Mutations in a nanobody designed against an ABM domain-containing protein

The target was an ABM domain-containing protein from an Acidimicrobiaceae bacterium.

Target sequence: MTKKIRFWAEYDVKPGCIDQLREVVQQQSRWAEDGEPGSLAMNWYLSPDGSRLYTFATEEDMDATWFHSKRWSENPFAEPFGELVETRRMCMYGPIDDKYKELMSKAGIEIEYFEWLTGFDRQTN

Starting nanobody, numbered sequentially along the chain: DVQLQASGGGSVQAGGSLRLSCVASQNISEFFFAGWYRQVPGSQRERVALIFMGRKIYAGSVEGRFTISRDNAKNSIYLQMNNLKPEDSAVYYCRAVDEDEYWGQGTQVTVSS

This is the structural model for those sequences.
């Protein structure tokens, strides 16, 4: 059983915002990379026409997930990012704490949760 | 124990503006989310605006008119309310959540036509 927590989100990019979006997402990704050692991966994917954005991220465990979530409130790029997109869907995968789910629900944040069934993570470094 | 002090309510005419303030007794970056709710007598408290993981989330009825912000140095969360309408009249509460839930005392906003 893996301890890793994965996050998926789907966004619509507001018209005329693609150049600003590229810059903000690069800054936001570096913000996480520089300060969140338990965030093992954070990748962003853009549709060819620039109208849809997807992110897929991996936290090493639930402690890293809490750390990321708490630290993100200090992320100076989160507000600029939010002004450029509309959130369509958020999903989390893995053994997520019931308290975490309760907090998201109290905030009115709609997240689809999925339990780990099986798999592996191959180490390459 | 966390304490939240809300202020800035008052009476204005429709189309007017008000700014609400909420001061926390601890560092506001330690909350998972914080924001503003409002309540009309006989109804449940409803979400107006909140800051969650650096994102600003608004009720549809206030989007474009209200702006939530925070000042970490002052441990404060603000709600700038522009183009106020009579239906915005309510008691406004600030809320902060970590492992526990905290509410400020309400501040009355009254918008007259």
């Amino acid at each position: 059983m893996t301890k890793k927590i994965r996050f998926w989100a789907e966004y619509d990019v507001k018209p005329g915002c693609i150049d600003q979006l590229r810059e903000v997402v690069q800054q936001q990704s570096r913000w996480a990379e520089d300060g969140e050692p338990g965030s093992l991966a954070m990748n962003w994917y853009l549709s060819p026409d620039g109208s849809r954005l997807y992110t897929f991220a991996t936290e090493e465990d639930m402690d890293a997930t809490w750390f990321h979530s708490k630290r993100w409130s200090e992320n100076p790029f989160a507000e600029p990012f939010g002004e450029l997109v509309e959130t369509r869907r958020m999903c989390m995968y893995g053994p997520i704490d019931d308290k975490y789910k309760e907090l998201m629900s109290k905030a009115g944040i709609e997240i689809e949760y999925f339990e780990w069934l099986t798999g592996f993570d191959r180490q390459t470094n | 124990d966390v304490q939240l002090q809300a202020s800035g309510g008052g009476s204005v005419q429709a189309g007017g503006s008000l700014r609400l303030s909420c001061v926390a007794s601890q560092n506001i970056s330690e909350f998972f989310f914080a924001g503003w709710y409002r309540q009309v007598p006989g109804s449940q408290r409803e979400r107006v605006a909140l800051i969650f993981m650096g994102r600003k989330i608004y009720a549809g009825s206030v989007e474009g008119r209200f702006t939530i912000s925070r000042d970490n140095a002052k441990n404060s969360i603000y709600l700038q309310m522009n183009n106020l309408k009579p239906e915005d009249s309510a008691v406004y509460y600030c809320r902060a959540v970590d492992e526990d839930e905290y509410w400020g005392q309400g501040t009355q906003v009254t918008v007259s036509s």

All structures and outcomes described here were computed predictions, and none was measured in a laboratory.

Step 1 evaluated F to Y at position 32, F to L at position 52 and V to I at position 97. This binder was predicted to bind more weakly than the parent sequence, the starting design. In the parent, binder F32 (CDR1) lay against target W66, K70 and L103, F52 (CDR2) against target M104 and I109, and V97 (CDR3) grazed target L103. The variant could not be placed reliably, so the loss could not be traced to one mutation.

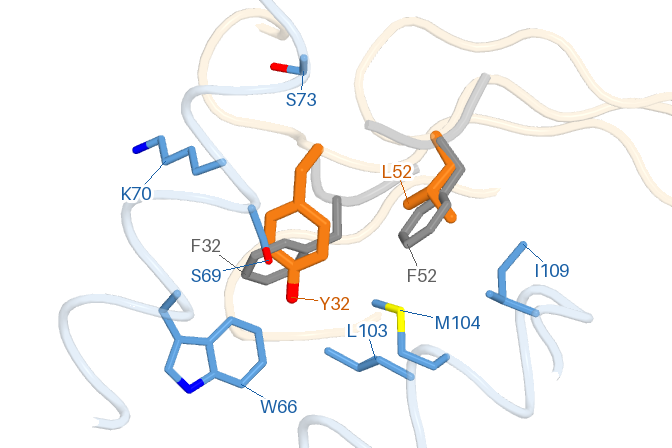
F to Y at position 32 and F to L at position 52 near target W66, K70, M104 and I109, with old side chains gray, new ones orange and target residues blue. Throughout, dashed lines are the polar contacts of just the one model drawn; the text counts only contacts that most of the models share.

In step 2, with M to Y at position 53, the target was expected to be held more weakly. Binder M53 (CDR2) had rested on target S69 and W72, whereas the variant had no dependable binding geometry. A rigid ring may have fitted poorly where a flexible chain had lain.

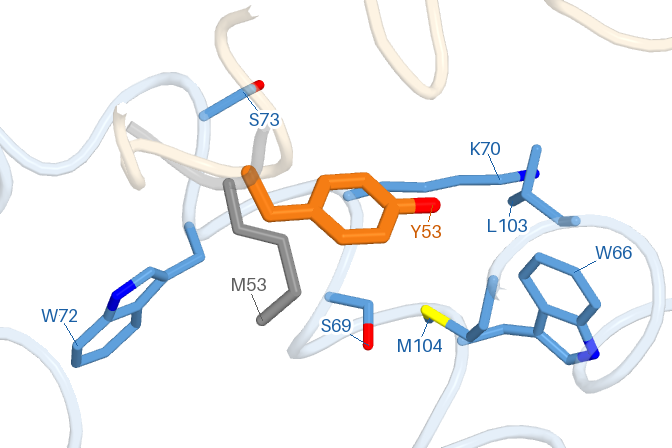
M to Y at position 53, with target S69 and W72.

Step 3 combined F to W at position 52, G to T at position 54 and V to M at position 97, and probably gave a worse binder. Binder W52 kept the contacts with target M104 and I109 and added M90, while M97 packed against target L103 and A107. Binder T54 (CDR2) met target A78 but lacked the glycine's backbone hydrogen bond to target E79. The added packing may not have offset that loss.

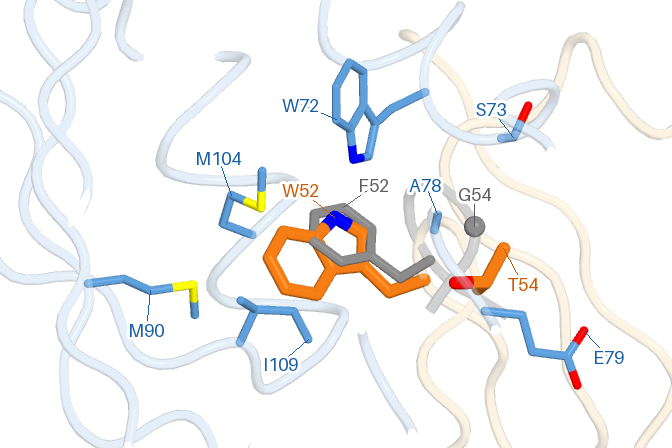
F to W at position 52 and G to T at position 54, with target A78, E79, M90, M104 and I109.

For step 4, S to V at position 29, F to I at position 32 and D to Y at position 98, the predicted outcome was no change in affinity, and the parent was retained. Valine removed the CDR1 serine's hydrogen bond to target E74. Binder I32 kept target W66 and K70 but not L103, and Y98 (CDR3) only brushed target K70. Neither the hydrogen bond nor a ring at position 32 appeared essential.

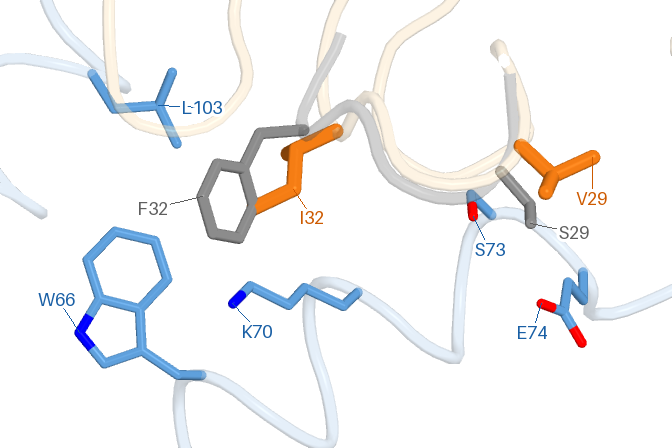
F to I at position 32 and S to V at position 29, with target W66, K70, E74 and L103.

On the prediction for step 5, L to M at position 50 made binding no different. Binder L50 (CDR2) had touched target A107, and the longer methionine also reached target I109. This extra nonpolar contact brought no evident benefit and was not kept.

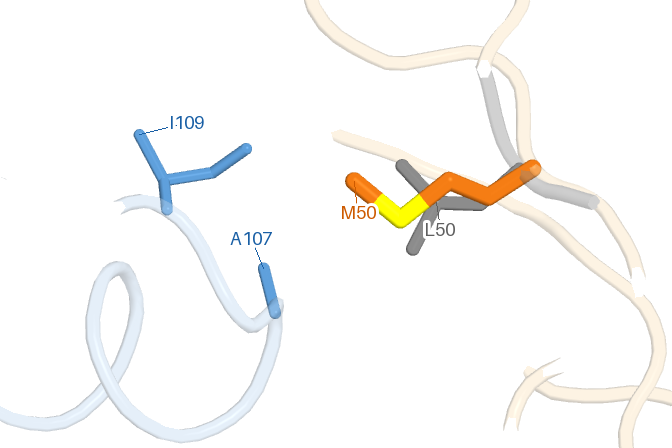
L to M at position 50, with target A107 and I109.

When step 6 introduced F to I at position 33, M to A at position 53 and K to R at position 56, modelled binding was essentially unchanged, and the parent stood. Binder I33 (CDR1) kept target A107 and exchanged K106 for I109. Binder A53 only skimmed target W72 and A78, while R56 (CDR2), still positive, preserved the salt bridge to target E79. A new salt bridge from binder D100 to target K99 may have compensated for reduced packing.

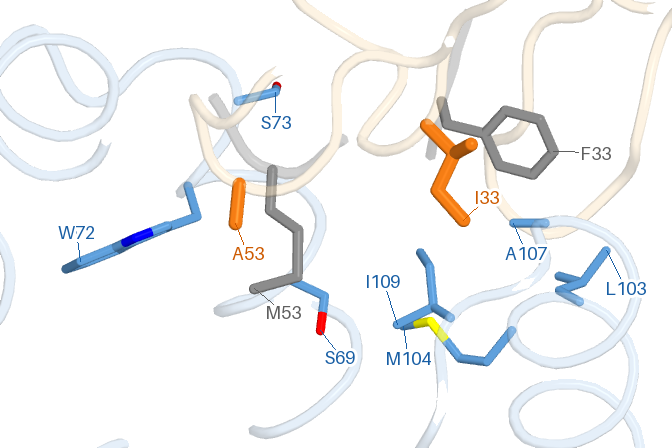
F to I at position 33 and M to A at position 53, with target S69, W72, A107 and I109.

Step 7 evaluated F to L at position 32, F to H at position 52 and I to V at position 57. This binder was predicted to bind far more weakly than the parent sequence. Binder I57 (CDR2) had been marginal, just reaching target I109. Polar histidine plausibly suited the nonpolar target M104 and I109 poorly, but no credible complex emerged to show this.

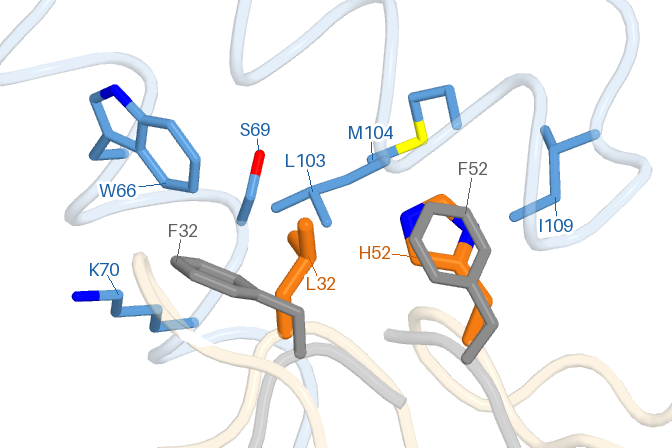
F to L at position 32 and F to H at position 52, with target W66, K70, M104 and I109.

In step 8, with G to V at position 54, the target was expected to be held far more weakly. The variant's placement was uncertain. Glycine had brought the binder's backbone close enough to bond with that of target E79, and a branched side chain probably hindered this approach, consistent with the loss of that bond with threonine.

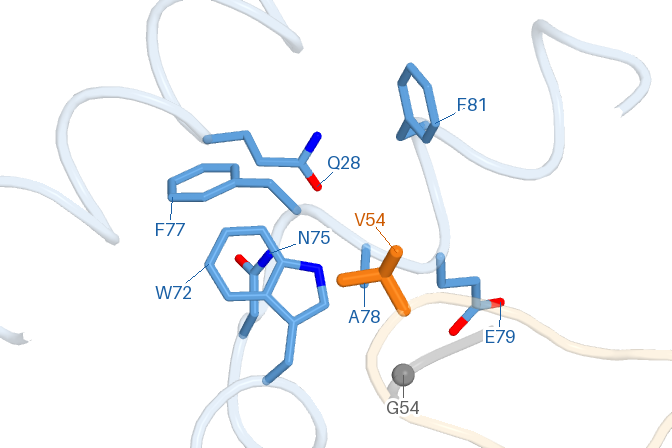
G to V at position 54, laid onto the parent's pose, with target W72, A78 and E79.

Step 9 combined F to Y at position 32, F to P at position 33 and I to L at position 57, and probably gave a worse binder. Binder Y32 retained only target L103, while binder F31 took over target W66 and K70. Binder P33 touched target L103 and A107 but not K106, and L57 made no lasting contact. The hydrogen bond from binder framework R70 to the backbone of target S73 also disappeared. Proline or the added hydroxyl may have rearranged CDR1.

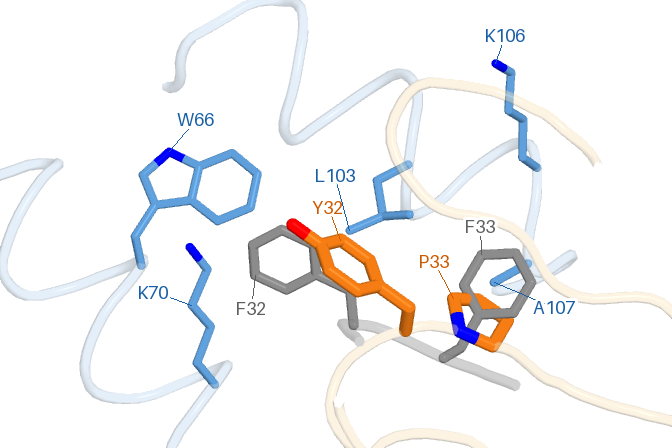
F to Y at position 32 and F to P at position 33, with target W66, K70, L103 and A107.

For step 10, E to V at position 30, L to I at position 50 and R to K at position 95, the predicted outcome was unchanged affinity, and the parent remained. Binder V30 (CDR1) came just within reach of target K70, and I50 loosened the contact with target A107. The shorter K95 (CDR3) lost arginine's hydrogen bond to the backbone of target K106, which appeared dispensable in this combination.

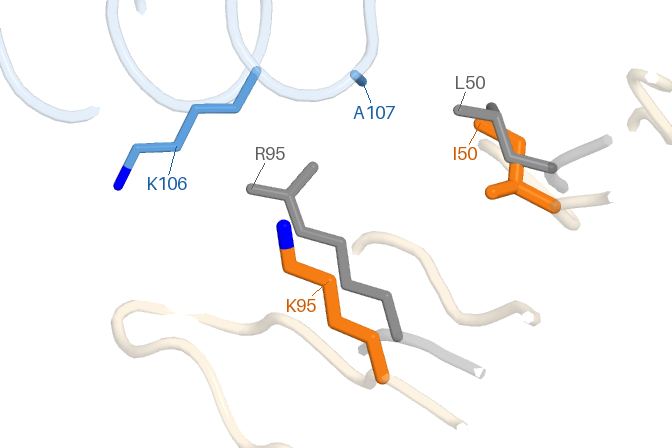
L to I at position 50 and R to K at position 95, with target K106 and A107.

On the prediction for step 11, L to Y at position 50, F to Y at position 52 and R to K at position 55 made binding weaker. Binder R55 (CDR2) had formed a hydrogen bond with target T87. Lysine might have missed that partner, or two tyrosines might have crowded the nonpolar patch around target A107 and I109. The model was too uncertain to distinguish these explanations.

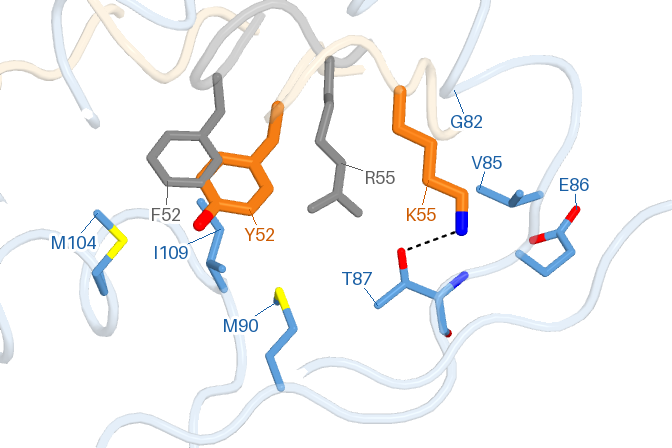
F to Y at position 52 and R to K at position 55, with target T87, M104 and I109.

When step 12 introduced E to T at position 30, modelled binding stayed about the same, and the mutation was dropped. Neither residue made a persistent target contact, which probably explained why removing the charge mattered little.

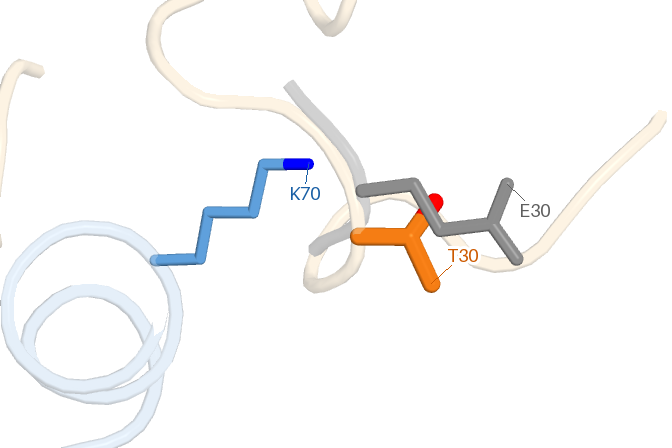
E to T at position 30, with target K70.

Step 13 evaluated V to M at position 97. This binder was predicted to bind more strongly and became the parent sequence. Where valine had only grazed target L103, the longer, flexible methionine lay across target L103, K106 and A107, probably covering this helical surface better. Binder F31 gained a backbone hydrogen bond to target S73, and binder E30 and E99 reached target K70 and W66, respectively. Binder F33 lost target K106, L50 eased away from target A107, and R70 lost its bond to target S73. The result suggested that the mutations at positions 52 and 54 had masked this benefit in step 3.

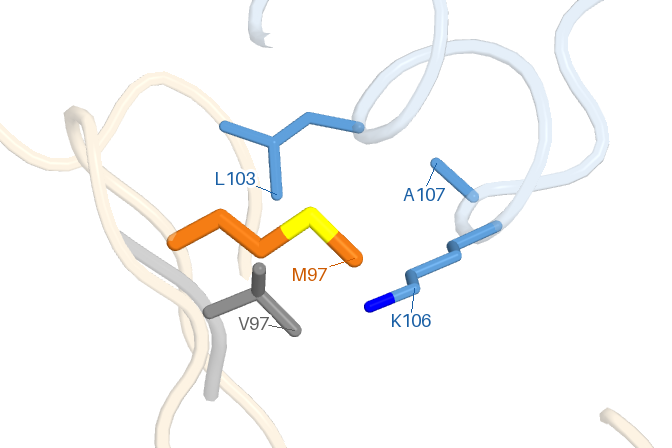
V to M at position 97, with target L103, K106 and A107.

In step 14, with E to G at position 30, F to I at position 32 and L to I at position 50, the target was expected to be held more tightly, and all three were carried forward. Binder F32 had contacted target W66, K70 and M104 in the parent, whereas the compact I32 nestled among target W66, S69, K70 and L103. Binder G30 gave up close packing against target K70, and I50 lightly touched target A107 and I109. No mutation could be credited alone, especially as both isoleucines had appeared in neutral combinations.

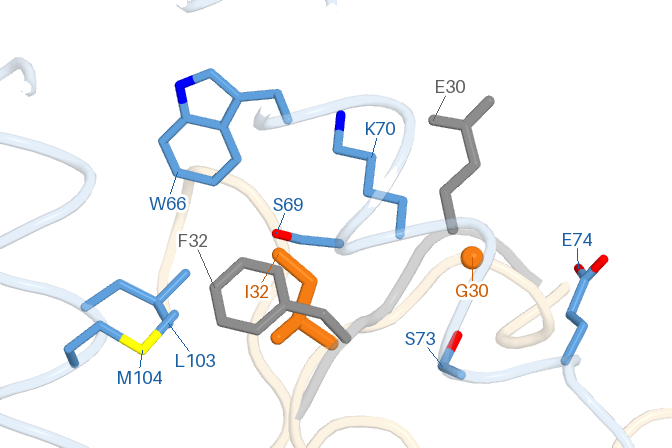
F to I at position 32 and E to G at position 30, with target W66, S69, K70 and L103.

Step 15 applied M to Y at position 53 to the new parent sequence and probably gave a worse binder. Tyrosine still met target S69 and W72, but binder F31 lost its backbone hydrogen bond to target S73. The ring may have displaced CDR1, which would also fit step 2 and the apparent tolerance of alanine in step 6.

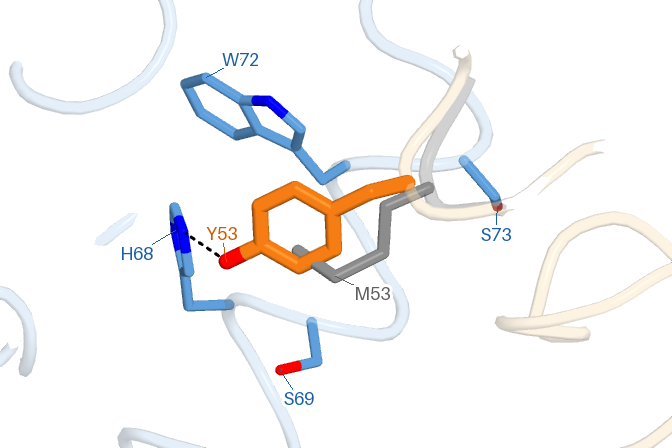
M to Y at position 53, with target S69, W72 and S73.

For step 16, F to I at position 31, the predicted outcome was no change in affinity, so phenylalanine was retained. Both CDR1 residues bonded to target S73 through their backbone, which probably left the side chain with little influence.

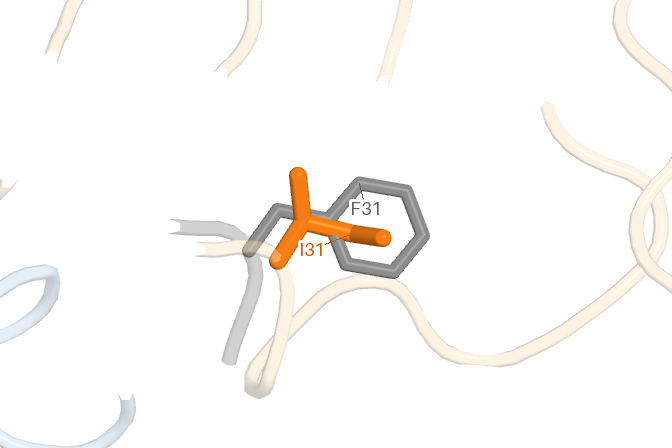
F to I at position 31, with no target residue close enough to be drawn.

On the prediction for step 17, I to V at position 32, F to P at position 52 and D to L at position 98 made binding much weaker, and the parent was kept. The smaller binder V32 lost target W66, and P52 kept target I109 but lost M104. Binder L98 settled against target K70. Binder framework R47 lost its hydrogen bond to the backbone of target A107, and M53 left target W72. Reduced nonpolar packing and a proline-distorted CDR2 were plausible causes.

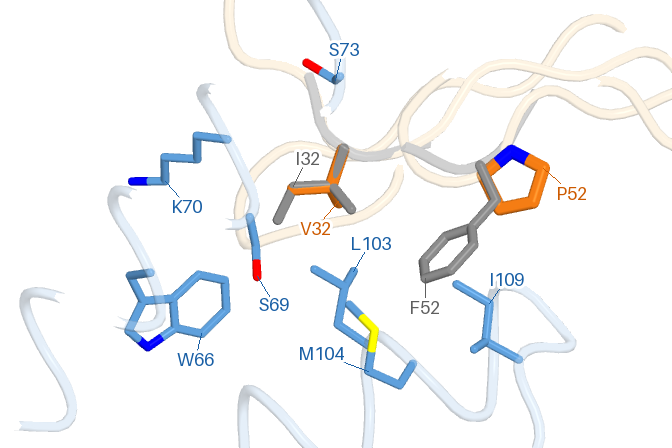
I to V at position 32 and F to P at position 52, with target W66, M104 and I109.

The best design was that of step 14, carrying G30, I32, I50 and M97. It was predicted to bind far better than the starting nanobody, with moderate confidence in the modelled interface.

Final sequence: DVQLQASGGGSVQAGGSLRLSCVASQNISGFIFAGWYRQVPGSQRERVAIIFMGRKIYAGSVEGRFTISRDNAKNSIYLQMNNLKPEDSAVYYCRAMDEDEYWGQGTQVTVSS

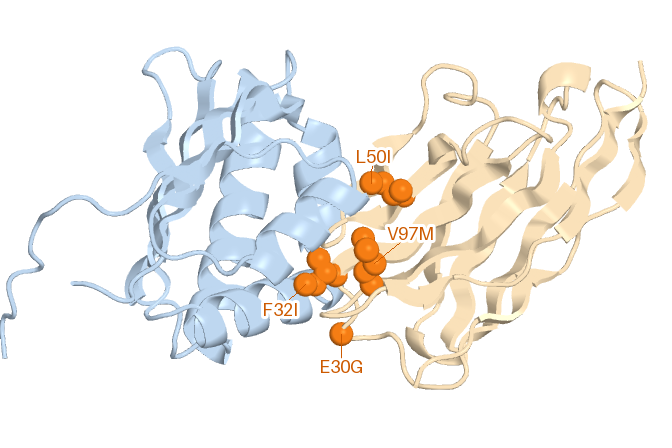
The whole final complex, with the target pale blue, the binder pale orange and the side chains that differ from the start as orange spheres.

Overall, the predictions favored nonpolar side chains fitted to the target's helices. Methionine at binder position 97, spanning target L103, K106 and A107, was the only mutation that helped in isolation. Position 32 accepted isoleucine or phenylalanine against target W66 and K70. Phenylalanine was favored at position 52 against target M104 and I109, as every replacement fared worse, although always alongside other mutations. Binder F33 on target A107, M53 on target S69 and W72, and glycine at position 54 completed this arrangement.

The favored design also had complementary charges, pairing binder K56, E99, D100 and E101 with target E79, K70, K99 and K106, respectively. Binder R47 and R95 bonded to the target backbone, R55 to target T87, and the backbone of F31 to target S73. Most of these polar contacts were not tested individually. Positions 30 and 31 tolerated substitution, as did position 50 among aliphatic residues. The predictions argued most clearly against tyrosine at position 53 and valine at position 54, and more tentatively against replacing F52, or placing tyrosine at position 32 or proline at position 33.